User: A small alanine sits among bulkier and charged neighbours at a helical site on my target, a transcriptional repressor from Bacillota. How does my minibinder meet it?

Target: MVLELSNDVLEKLEEQNIRLTRRRKAILRALAQEPENHLSAEDIYLKIKQDDDKIGLATVYRTLDLFAQANIIHTVDFGDGCRRFELVSDTTPHYHHHLLCLSCKNITEFAQDLLEDLEHQIEDSTGFCITNHSLRFYGYCHDCQEKE

Starting binder: SERIRSRREARLAKDVALDMAGDSFEEFGLDDRVLERFKRDLRRLMDRIERRGITDLDEISRRQRRLAREFVDSEEFVDYFVSNFRWSFRQIR

Expert: That is the target's Ala58, which the binder approaches with helices 1 and 4. All structures and binding effects here are model predictions, not experimental findings.

From helix 1, Val16, Asp19 and Met20 rest against that alanine, and Asp19 hydrogen-bonds to the target's backbone there and at Thr59. Further along, Glu26 and Glu27 reach the target's Thr21 and Arg24. Helix 4 brings Asn84, Trp87 and Ile92 to the target stretch between Leu57 and Asp65. Each variant is judged against the current lead, initially your starting binder.

User: What happens with asparagine in place of the binder's Glu26 and glutamine in place of Asn84?

Expert: This variant is predicted to bind worse. In the lead, Glu26 lies against the target's Thr21 and Asn84 against its Arg62. One replacement removes a negative charge near an arginine-rich surface and the other lengthens a side chain. Either could matter, but the variant has no reliable placement to inspect.

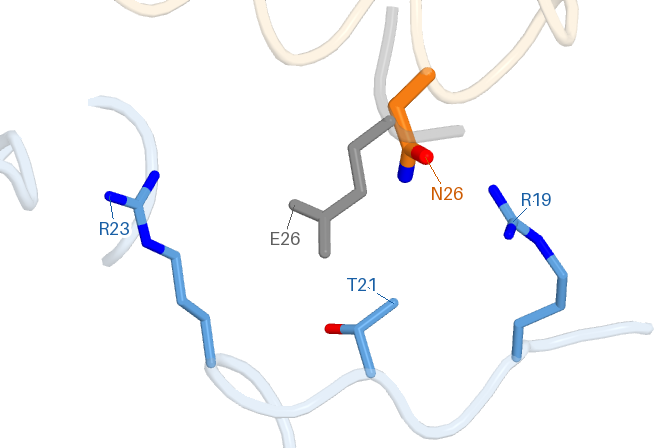
Asparagine in place of Glu26 near the target's Arg19, Thr21 and Arg23, with the old side chain gray, the new one orange and target residues blue. Only one of the repeated predictions is pictured each time, with dashes for its possible hydrogen bonds; some don't hold up in repeat predictions, and the text doesn't count them.

User: And lysine in place of Trp87, with arginine in place of Gln91?

Expert: Predicted affinity falls, and the binding position becomes uncertain. Trp87 spreads its ring across the target's Tyr61, Arg62 and Asp65, while Gln91 only grazes Tyr61. Lysine cannot supply that broad surface, and added positive charge may sit poorly near the target's arginines.

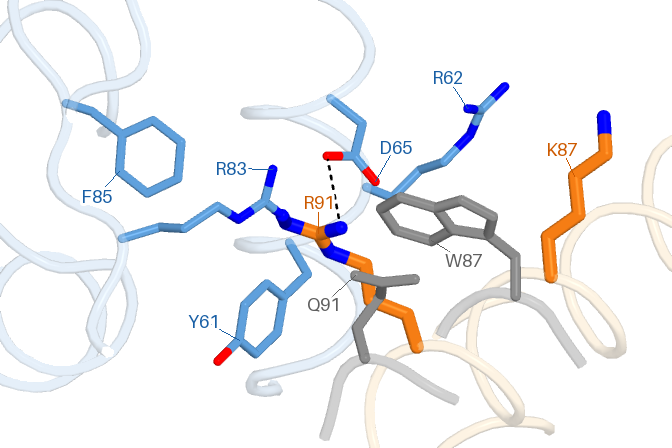
Lysine in place of Trp87 and arginine in place of Gln91, with the target's Tyr61, Arg62, Asp65 and Arg83.

User: What about leucine in place of Glu26 and aspartate in place of Glu27?

Expert: The pair is expected to hurt. Glu27 forms a salt bridge with the target's Arg24, and aspartate keeps the charge but may lack the reach. Leucine also puts a nonpolar group beside the target's Thr21. With no dependable model of the complex, both explanations are tentative.

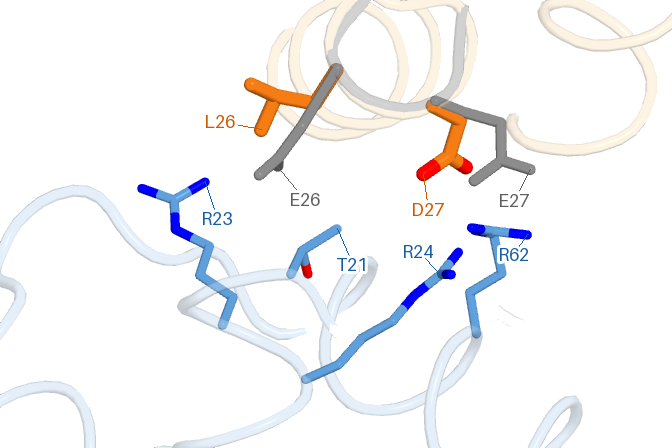
Leucine in place of Glu26 and aspartate in place of Glu27, overlaid on the earlier pose beside the target's Thr21, Arg23, Arg24 and Arg62.

User: How does glutamate in place of Arg48 fare, together with methionine in place of Gln64?

Expert: Predicted binding is improved, and this becomes the current lead, with both replacements carried forward. The positions lie in binder helices 2 and 3, and neither touches the target steadily before or after, so contacts do not explain the gain. An effect on the binder's fold or overall charge is possible.

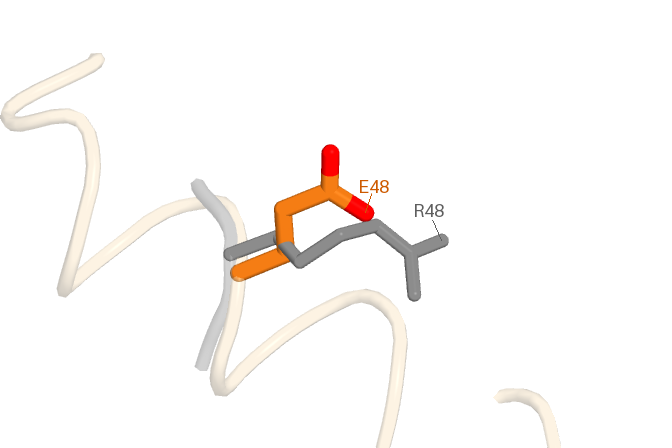
Glutamate in place of Arg48, with no target residue close enough to draw.

User: Suppose helix 4 takes phenylalanine in place of Tyr80 and methionine in place of Ile92.

Expert: That is predicted to destabilize the complex, and no clear pose emerges. Tyr80 only brushes the target's Arg62, whereas Ile92 nestles against its Leu57, Ala58 and Tyr61. Flexible methionine may fit that patch less snugly than branched isoleucine, though the lost tyrosine hydroxyl could also contribute.

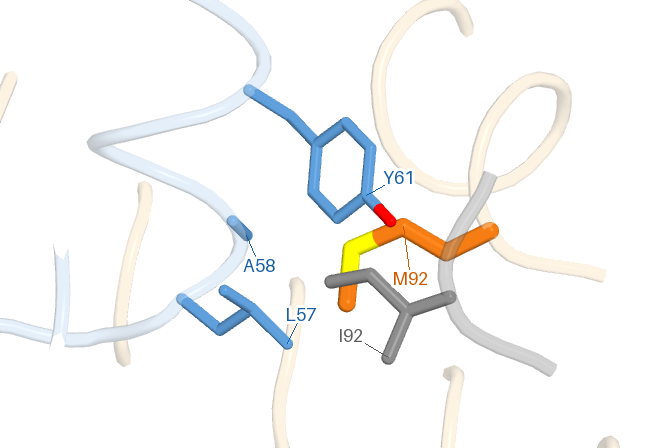
Methionine in place of Ile92, beside the target's Leu57, Ala58 and Tyr61.

User: What follows from alanine in place of Val16 and glutamate in place of Asp19?

Expert: Predicted affinity falls sharply. Val16 covers the target's Ala58, while Asp19 sits against its Gly56, Ala58 and Thr59, hydrogen-bonding to the last two. Aspartate is well suited to capping the exposed backbone amides at the start of a helix. Lengthening it while shrinking the valine probably disturbs this close fit, though the variant cannot be placed reliably.

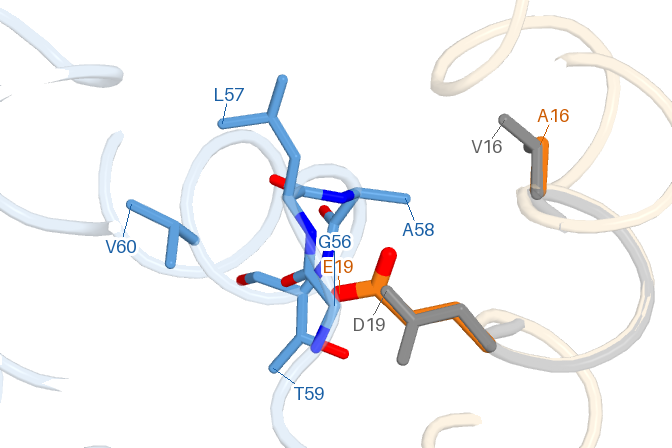
Alanine in place of Val16 and glutamate in place of Asp19, overlaid on the earlier pose at the target's Gly56 through Val60.

User: And alanine in place of Val16 with asparagine in place of Gln91?

Expert: This is predicted to bind much worse, with no settled position. In the current lead, Gln91 leans on the target's Tyr61, so both replacements shorten contacting side chains. Two large losses now share Ala16, suggesting that valine's bulk against the target's Ala58 matters, without isolating it.

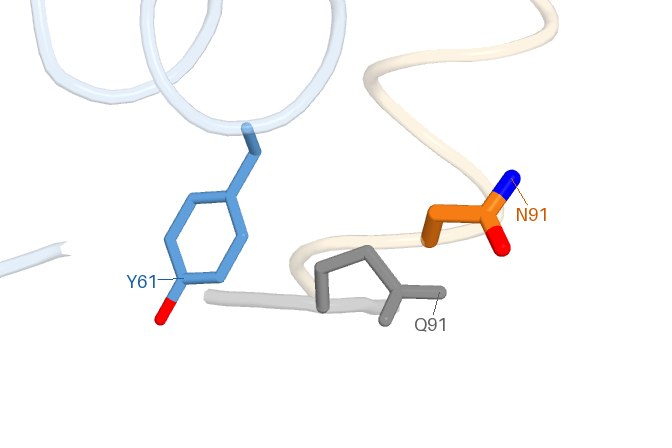
Asparagine in place of Gln91, next to the target's Tyr61.

User: What about glutamate in place of Asp19 with phenylalanine in place of Met20?

Expert: Predicted binding is greatly reduced. Met20 lies against the target's Ala58, right beside the hydrogen bonds made by Asp19. A rigid ring and a longer acid might crowd this spot, but the modelled arrangement is too uncertain to show it.

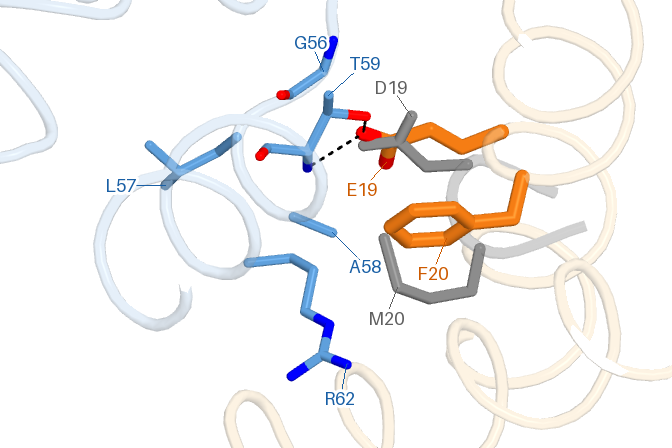
Glutamate in place of Asp19 and phenylalanine in place of Met20, with the target's Gly56 through Thr59 and Arg62.

User: How about glutamate in place of Asp15 and arginine in place of Glu70?

Expert: Predicted binding is essentially unchanged, so neither is carried forward. These positions, in binder helices 1 and 3, make no lasting target contact with either the old or the new side chains, which fits the neutral result.

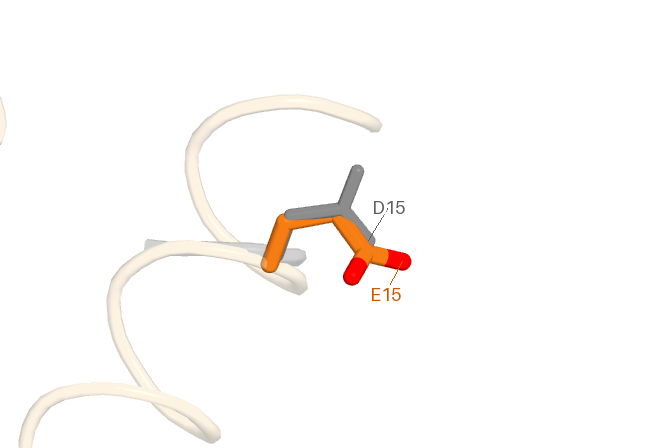
Glutamate in place of Asp15, with no target residue near enough to show.

User: What does proline in place of Val16 do, alongside serine in place of Glu27?

Expert: Together they are expected to hurt badly, and no trustworthy pose is found. Proline lacks a backbone amide hydrogen and could bend helix 1 where it meets the target's Ala58. Serine, short and uncharged, cannot keep the salt bridge to the target's Arg24.

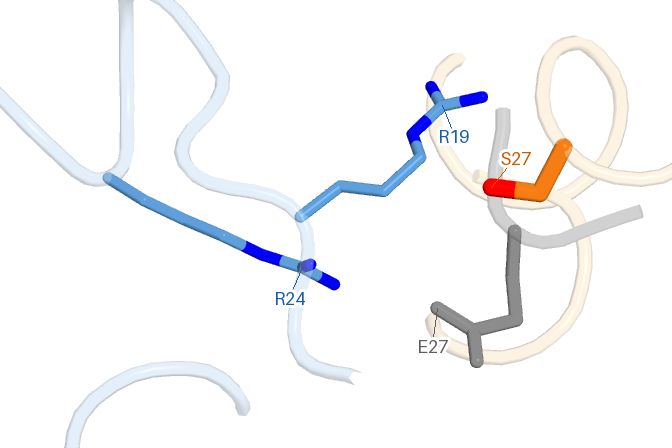
Serine in place of Glu27, overlaid on the earlier pose near the target's Arg19 and Arg24.

User: And phenylalanine in place of Glu27 with glutamate in place of Tyr80?

Expert: Predicted affinity drops, and the placement is doubtful. Phenylalanine offers the target's Arg24 no charge to pair with, and a new acid at position 80, where tyrosine skims the target's Arg62, does not appear to compensate. Aspartate, serine and phenylalanine at 27 all accompany losses, hinting that both length and charge count.

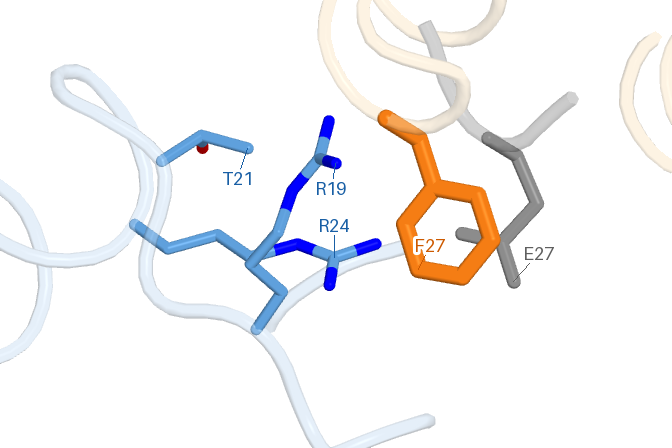
Phenylalanine in place of Glu27, near the target's Arg19, Thr21 and Arg24.

User: What comes of threonine in place of Met20 and tyrosine in place of Ile92?

Expert: The complex is predicted to be strongly destabilized. Both original residues touch the target's Ala58. Threonine may be too short to reach it, and tyrosine too bulky for the space Ile92 fills by the target's Leu57 and Tyr61. No credible pose is available to check either idea.

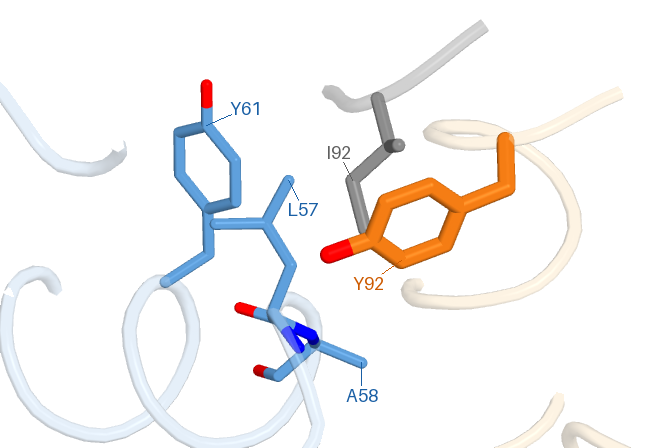
Tyrosine in place of Ile92, with the target's Leu57, Ala58 and Tyr61.

User: What about serine in place of Glu26 and tyrosine in place of Ser88?

Expert: The variant is predicted to bind far worse and lacks a well-defined position. Glu26 touches the target's Thr21 and has a backbone hydrogen bond to its Arg19, which serine could in principle keep. Ser88 just reaches the target's Ala58, so a large ring there may collide with the target helix.

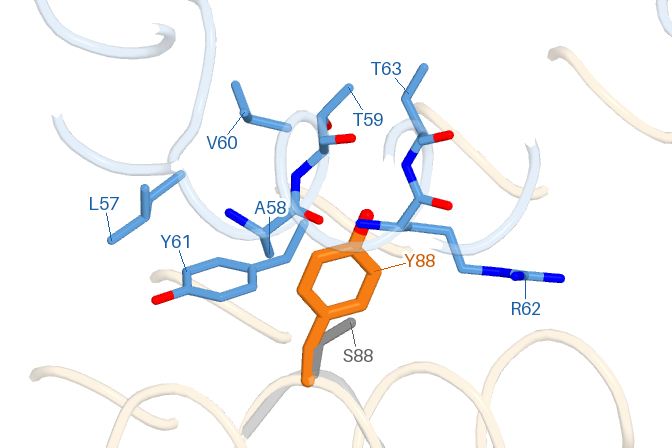
Tyrosine in place of Ser88, overlaid on the earlier pose along the target's Leu57 through Thr63.

User: And glutamate in place of Asp15 with tyrosine in place of Asp23?

Expert: Predicted affinity rises greatly, making this the current lead with both replacements kept. Asp23 hardly reaches the target's Thr59 and Arg62, whereas Tyr23 packs against both, and an aromatic ring is a good partner for arginine's flat charged group. The binder's Asn84 loses its packing against that arginine. Glu15 still makes no steady contact and belonged to the earlier neutral variant, so tyrosine is the likelier source of the gain, although it never appears alone.

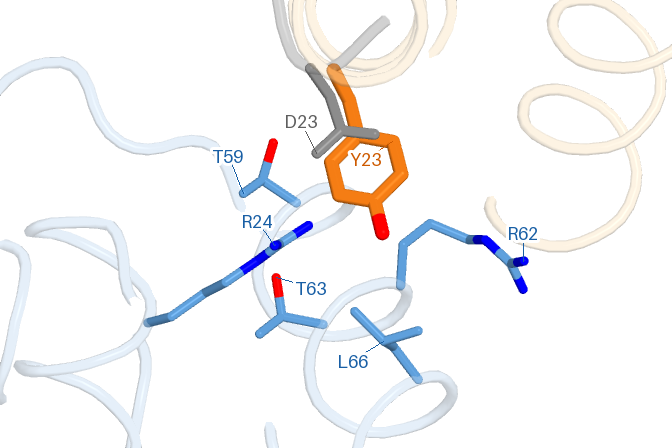
Tyrosine in place of Asp23, with the target's Arg24, Thr59, Arg62, Thr63 and Leu66.

User: How does glutamate in place of Asp19 fare with aspartate in place of Ser88?

Expert: Predicted binding is much reduced, with no convincing pose. In this lead, Ser88 sits directly against the target's Ala58, an awkward spot for a charge. Glutamate may also strain the close fit that Asp19 has with the target's Gly56, Ala58 and Thr59.

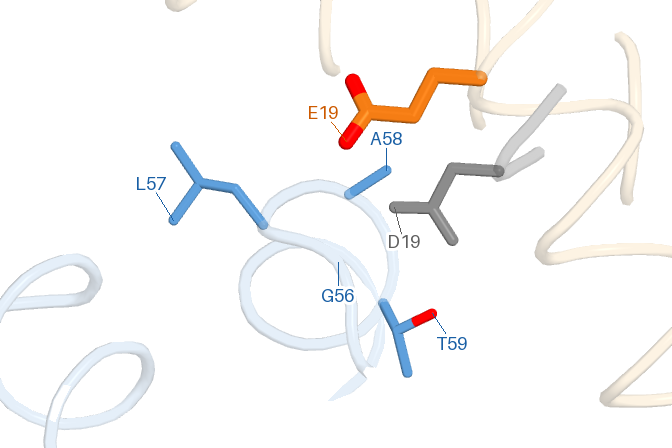
Glutamate in place of Asp19, beside the target's Gly56 through Thr59.

User: And glutamate in place of Asp19 with glycine in place of Ser88?

Expert: This too is expected to hurt severely. Here the contacts can be read: Glu19 keeps aspartate's hydrogen bonds and adds another to the backbone of the target's Gly56. However, Gly88 loses touch with the target's Ala58, and the binder's Met20 comes away from the target's Arg62. The longer acid may shift the packing, or glycine may loosen helix 4. An extra hydrogen bond does not guarantee better predicted binding.

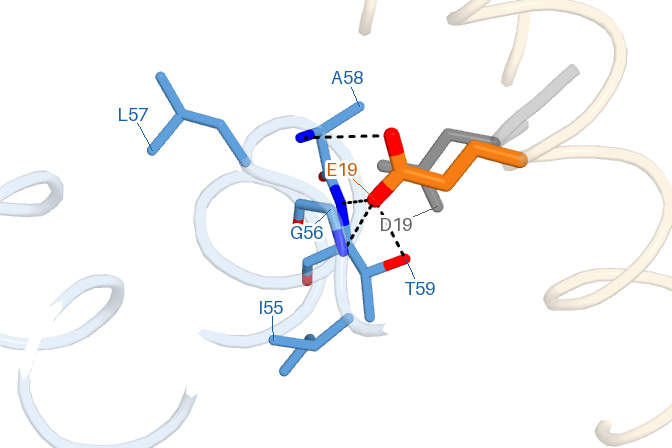
Glutamate in place of Asp19, with the target's Ile55 through Thr59.

User: What about asparagine in place of Met20 and aspartate in place of Trp87?

Expert: Predicted affinity falls steeply, and the docking becomes unreliable. Met20 now spans the target's Ala58, Thr59 and Arg62, and Trp87 covers its Tyr61, Arg62 and Asp65. Short polar side chains probably forfeit much of that packing, and the new aspartate could repel the target's Asp65.

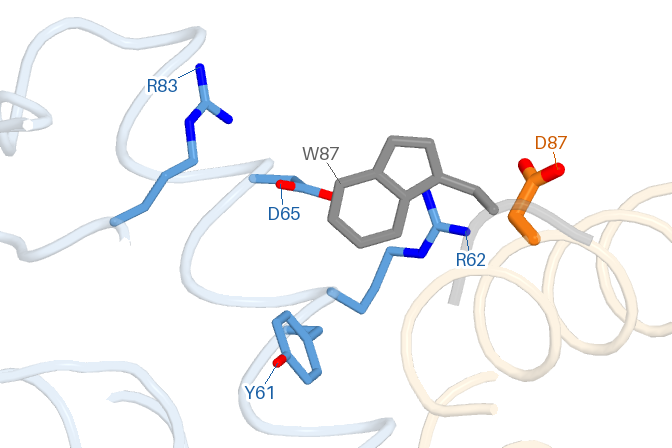
Aspartate in place of Trp87, near the target's Tyr61, Arg62, Asp65 and Arg83.

User: Which design comes out best overall?

Expert: The one carrying Glu15, Tyr23, Glu48 and Met64. It is predicted to bind far better than the start, with a confidently modelled interface in which Asn84 hydrogen-bonds to the target's Arg62, and Gln91 to the target's Arg83.

Final binder: SERIRSRREARLAKEVALDMAGYSFEEFGLDDRVLERFKRDLRRLMDEIERRGITDLDEISRRMRRLAREFVDSEEFVDYFVSNFRWSFRQIR

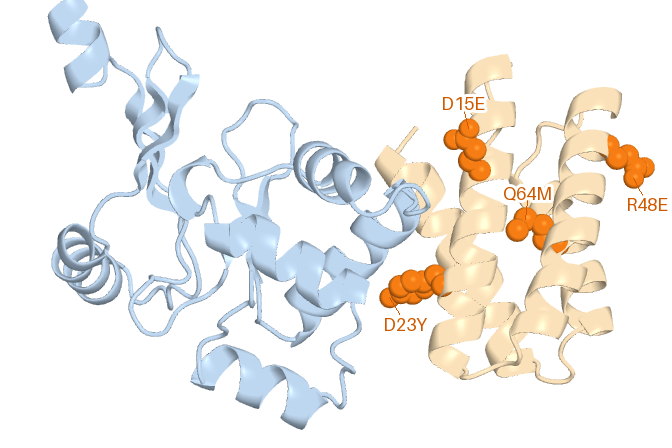
The final complex, with the target pale blue, the binder pale orange and side chains that differ from the start as orange spheres.

User: So what does this target want from a binder?

Expert: The predictions favor a close fit around the target's Ala58: a short acid, Asp19, for the backbone hydrogen bonds, nonpolar Val16, Met20 and Ile92 for packing, and a small serine at 88. They favor aromatic surfaces around the target's Arg62, with Tyr23 also covering its Thr59 and Trp87 its Tyr61. Polar contacts complete the interface, notably the binder's long, acidic Glu27 paired with the target's Arg24, supported by Glu26, Asn84 and Gln91.

Because replacements come in pairs, these preferences are inferences. The predictions argue against lengthening Asp19, shrinking Val16 or putting proline there, giving up Trp87 or Glu27, and placing bulky rings or new charges beside the target's Ala58.